# Mutating a minibinder against cyclohexanone monooxygenase

The binder covers a surface of cyclohexanone monooxygenase, from an Acidimicrobiaceae bacterium, made of a β-strand edge, a helix face with both nonpolar and charged side chains, and nearby loops. The 90-residue minibinder lays its second strand along that edge and its third helix against that face.

Target sequence: MSLNDFWSDRPSAYLGITVPGFPNLFMMYGPSTHLNHGGSLIFHSECQMRYISRCLDELASSGATSMEPKPELYEAYHDKHQALIKQMVWSHPSITHTHFRNEAGEIHTVSPFRLVDYWAWTRDVNVDDYVLS

Starting binder sequence: QEEFDEDGVRILTVKELAEILAGYPAFKSLVKALKEFEEKGVEVHVFPDEEDDDLRFEEIEFDFGNASEERLKEIAEILRELYEELRRNQ

Every structure and binding outcome here comes from computational prediction, not measurement. Each candidate is built from the best design so far, the incumbent, and compared with it.

## E61K

What does reversing a charge in the binder's second strand do? E61K is predicted to diminish binding, so E61 stays. The glutamate rests against target L25, whereas lysine lies against target L3 and M27. Neither forms a salt bridge, and the change of partners does not clearly explain the loss.

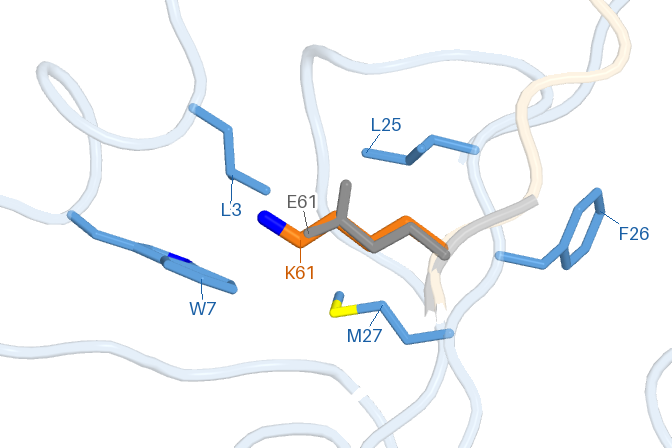
E61K near target L3, W7, L25, F26 and M27, with the old side chain gray, the new one orange and target residues blue. These views use one predicted model apiece and draw its polar contacts as dashes; the text counts only contacts that most of the models share.

## L79F

How does phenylalanine compare with leucine in the binder's third helix? The calculation favors L79F, which becomes the incumbent. Leucine touches M49, I52 and S53 on the target helix, and phenylalanine keeps these while also reaching L56. The larger ring probably covers this mostly nonpolar patch more fully, outweighing a lost backbone hydrogen bond from binder E58 to target H34.

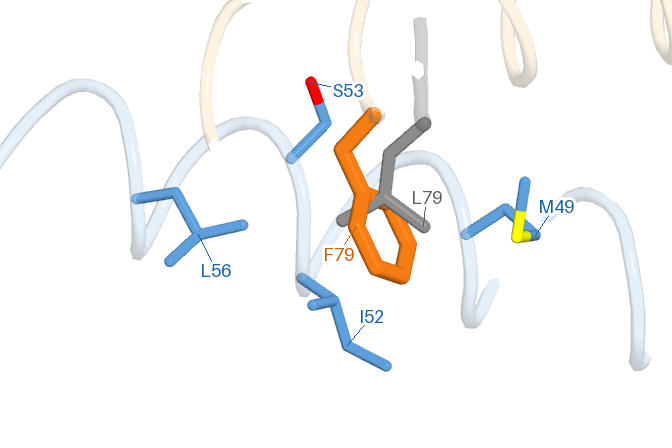
L79F beside target M49, I52, S53 and L56.

## F62Q

What follows when a phenylalanine in the second strand becomes glutamine? F62Q is strongly disfavored by the calculation and is dropped. Binder F62 pairs its backbone with target F26 and sets its ring against target M28. The candidate cannot be placed reliably on the target, so its contacts are unknown. Glutamine could make the same backbone bonds, which suggests that the nonpolar ring helps hold the pairing in place.

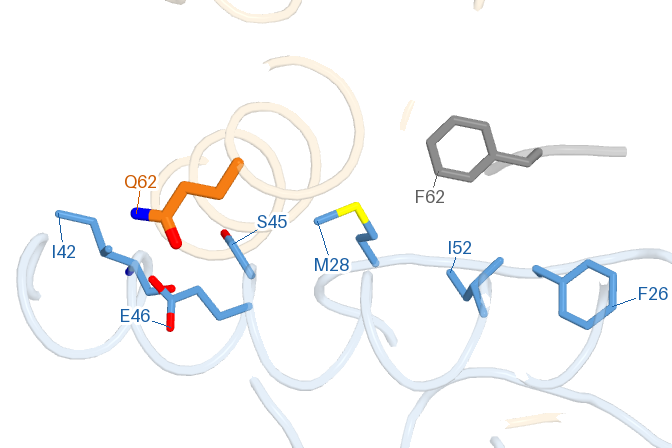
F62Q, superimposed on the earlier design's pose, with target F26, M28, I42, S45, E46 and I52.

## L86D

How does aspartate fare near the end of the third helix? L86D is predicted to destabilize the complex greatly, and leucine is retained. Binder L86 contacts target S45, E46 and M49. Aspartate gives up that packing and brings a negative charge close to E46, while binder Y83 loses touch with target M49. Repulsion and lost nonpolar contact probably both contribute.

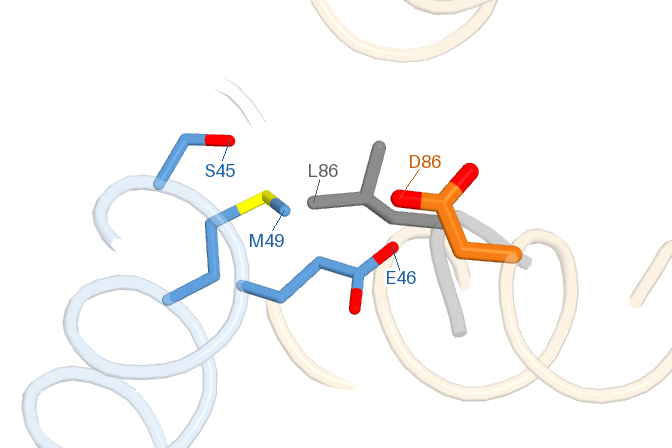
L86D next to target S45, E46 and M49.

## F79I

What if binder position 79 carries isoleucine? F79I is computed to be highly unfavorable, so F79 remains. Isoleucine still meets target M49 and S53 but no longer reaches I52 or L56. Its shorter, β-branched side chain seems unable to span the patch, and such branching also tends to suit helices less well.

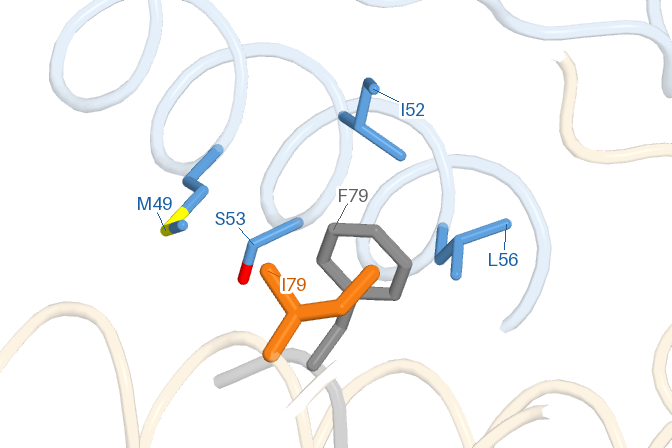
F79I with target M49, I52, S53 and L56.

## I75L

Does moving a side-chain branch matter one helical turn earlier? I75L leaves predicted binding about the same and is not adopted. Binder I75 sits against target L56, which leucine only grazes. Elsewhere, hydrogen bonds appear from binder D5 and D7 to the target's N-terminal residues while some packing disappears, so the changes may cancel.

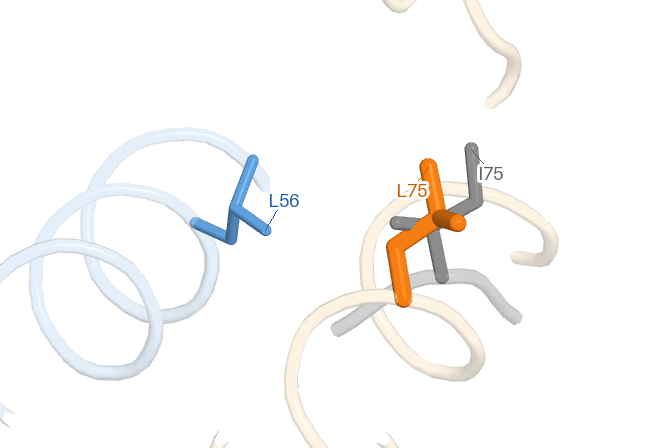
I75L alongside target L56.

## F79Y

What does adding a hydroxyl to the ring of binder F79 do? The calculation is indifferent to F79Y, and the incumbent keeps phenylalanine. Both rings contact target M49, I52, S53 and L56. Taken with leucine and isoleucine, this suggests that the patch prefers an aromatic side chain large enough to span it.

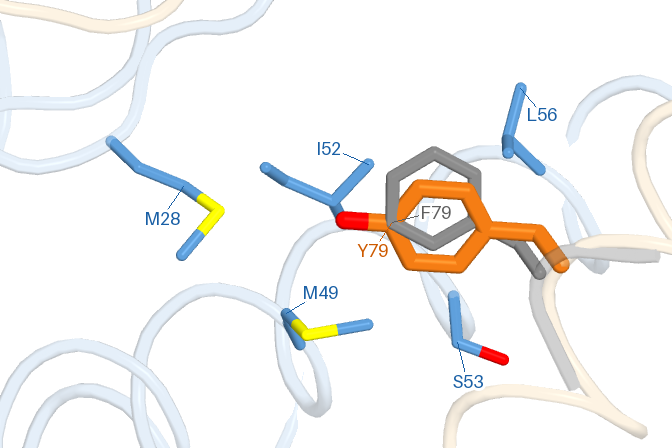
F79Y among target M28, M49, I52, S53 and L56.

## Y83A

What happens when a tyrosine in the third helix becomes alanine? Y83A is predicted to boost binding and is carried forward. Alanine touches target M49 and R50 just as tyrosine does, so the ring appears unnecessary.

Elsewhere, binder D5 and D7 gain hydrogen bonds to target N4 and S2, respectively, and binder Y24 meets target L41, while some packing on target Y29 and L25 is lost. A small, helix-friendly residue may let the binder settle differently, though the local contacts alone do not explain the gain.

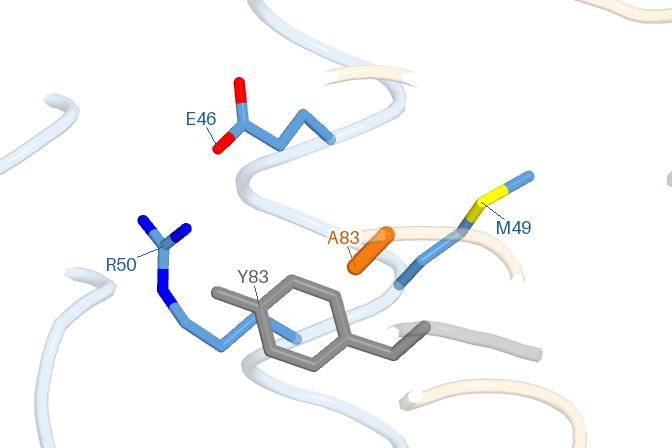
Y83A facing target E46, M49 and R50.

## L82V

How does valine do at the neighboring helix position? L82V is computed to be roughly neutral, so L82 stays. Either side chain reaches target M49, which may be why the shorter one is tolerated. Other contacts shift both ways: binder Q90 gains target F43, for example, while binder L30 loses target M49.

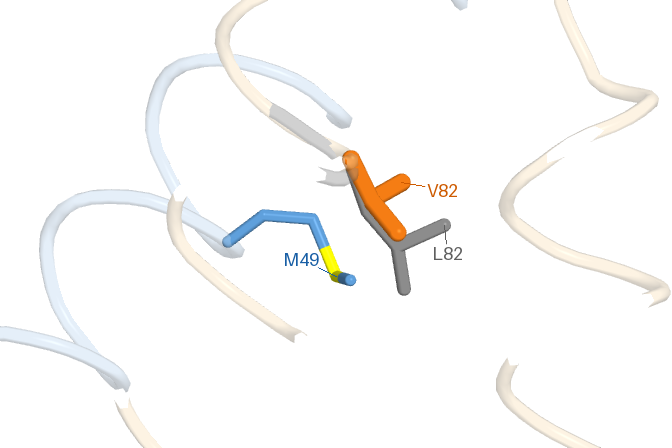
L82V beside target M49.

## L86S

What does serine do at binder position 86? The calculation disfavors L86S, and the incumbent stands. Leucine now spans target I42, S45, E46 and M49, whereas serine touches only E46. New hydrogen bonds from binder A76 and R80 to target S53 apparently do not compensate. Since serine is uncharged, lost packing seems costly by itself, with aspartate's charge a likely extra penalty.

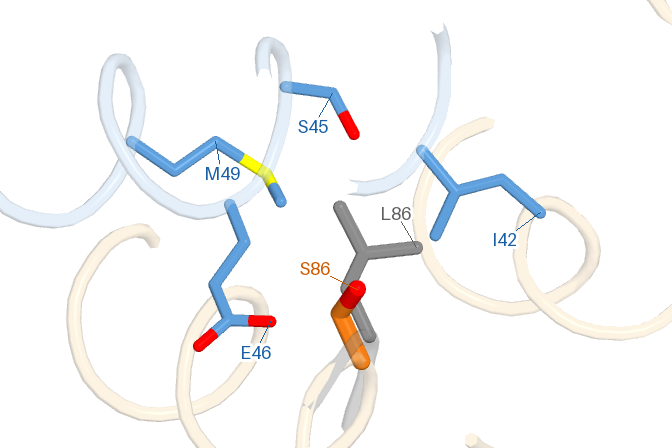
L86S with target I42, S45, E46 and M49.

## Y24I

What comes of exchanging a binder loop tyrosine for isoleucine? Y24I has little effect on the predicted stability of the complex and is set aside. Binder Y24 leans on target L41, but isoleucine scarcely reaches it. Binder F57 and I60 pick up contact with target Y29, perhaps offsetting this and other losses.

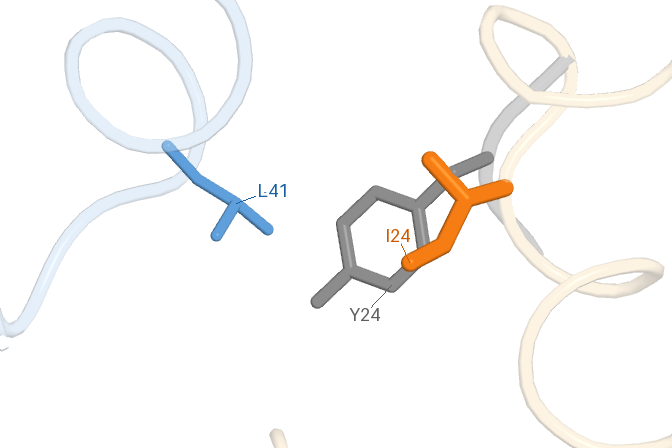
Y24I near target L41.

## E69K

Does a charge reversal early in the third helix matter? E69K is neither favored nor disfavored by the calculation, so E69 is kept. Glutamate and lysine both rest against target A60 without forming a salt bridge. The contact probably uses the hydrocarbon part of each side chain, leaving the charge unimportant.

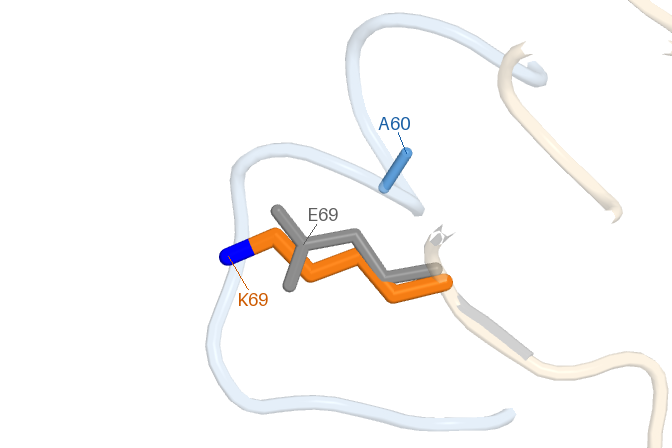
E69K next to target A60.

## F57L+E58R

How do adjacent mutations fare where a binder loop enters the second strand? Together they are predicted to stabilize the complex, and this candidate becomes the incumbent. Binder F57 only brushes target Y29, and E58 makes little contact with target Y29 or H34. Afterward, binder L57 sits against Y29, while R58 hydrogen-bonds to target N4 and makes a backbone hydrogen bond to H34.

Binder D52 also gains hydrogen bonds to target Y29 and H34. The region seems to fit more closely, but neither mutation is tried alone, so the credit belongs to the pair.

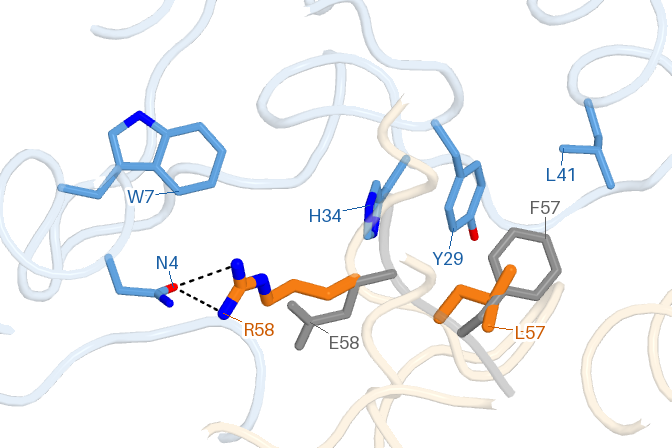
F57L+E58R amid target N4, W7, Y29, H34 and L41.

## F27L+A83Q

What results from combining a loop leucine with a glutamine in the third helix? Predicted binding is essentially unchanged, and neither mutation is kept. Binder F27 touches target L41 and S45, whereas leucine touches L41 and I42. Binder Q83 retains alanine's contacts with target M49 and R50 and adds packing and a hydrogen bond with E46. However, binder D52 loses its bonds to target Y29 and H34. These changes may balance, and the separate effects are unknown.

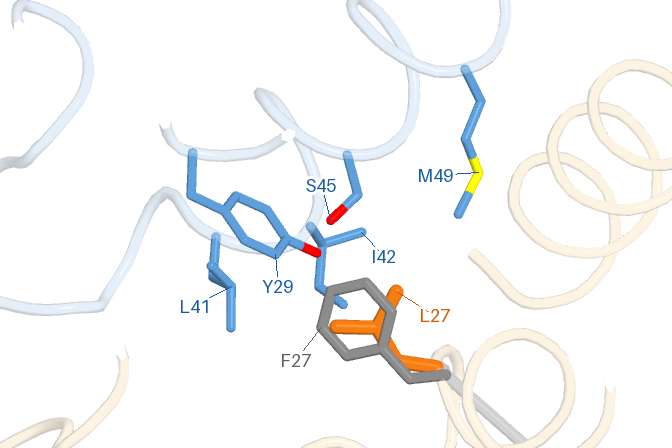
The F27L mutation with target Y29, L41, I42, S45 and M49.

## L86M

How does methionine compare with leucine at binder position 86? L86M is computed to be about as favorable as the incumbent, which stays. Both side chains cover target I42, S45, E46 and M49. Alongside aspartate and serine, this suggests that the site needs nonpolar bulk more than leucine's exact shape.

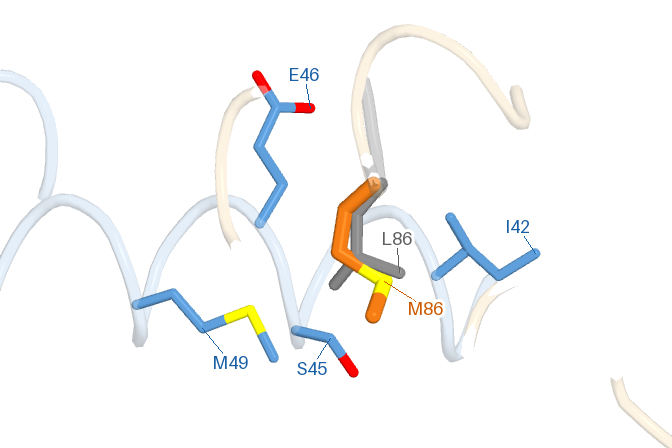
L86M against target I42, S45, E46 and M49.

## G65N

What if the loop glycine after the second strand becomes asparagine? G65N is predicted neither to boost nor to diminish binding appreciably, so G65 remains. Glycine makes a backbone hydrogen bond to target N24. Asparagine touches and hydrogen-bonds to N24 and also bonds to the backbone of target P23, while binder F64 loses contact with target I52. The new bonds may do little more than replace bonds to water.

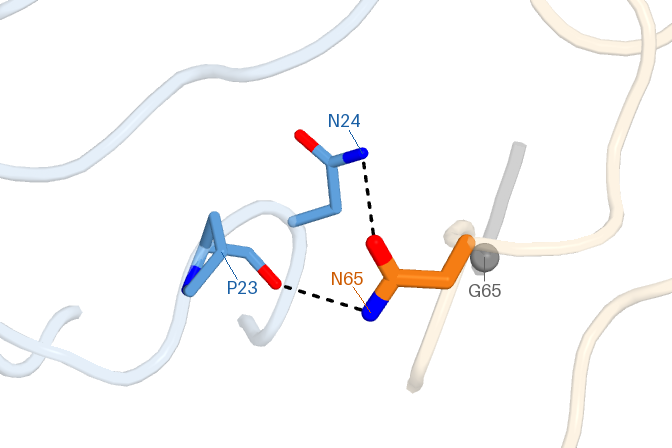
G65N beside target P23 and N24.

## The design with F57L+E58R+L79F+Y83A

The best design overall carries F57L+E58R+L79F+Y83A. The calculation strongly favors it over the start, and its interface is predicted with confidence.

Final binder sequence: QEEFDEDGVRILTVKELAEILAGYPAFKSLVKALKEFEEKGVEVHVFPDEEDDDLRLREIEFDFGNASEERLKEIAEIFRELAEELRRNQ

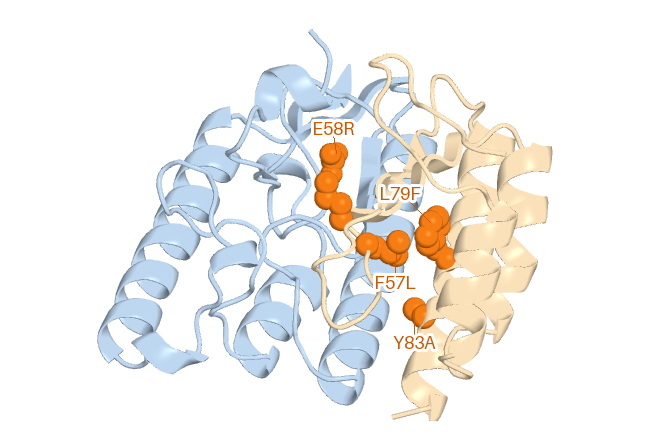
The whole final complex, with the target pale blue, the binder pale orange and the side chains that differ from the start as orange spheres.

## What this target wants from a binder

The predictions favor a binder that extends the target's sheet, with binder I60, F62 and F64 pairing backbone to backbone with target M28, F26 and N24. Phenylalanine is much preferred to glutamine at binder position 62. At the strand's entrance, binder L57 and R58 are favored as a pair, engaging target Y29, N4 and H34.

Against the target helix, the predictions favor phenylalanine or tyrosine at binder position 79, spanning target M49, I52, S53 and L56, and leucine or methionine at position 86. Between them, alanine is preferred to tyrosine at position 83. The mutations tried at binder positions 24, 65, 69, 75 and 82 make little computed difference, even when they add hydrogen bonds.

The predictions argue against lysine at binder position 61, glutamine at 62, isoleucine at 79, and a small polar residue at 86, especially an acidic one beside target E46.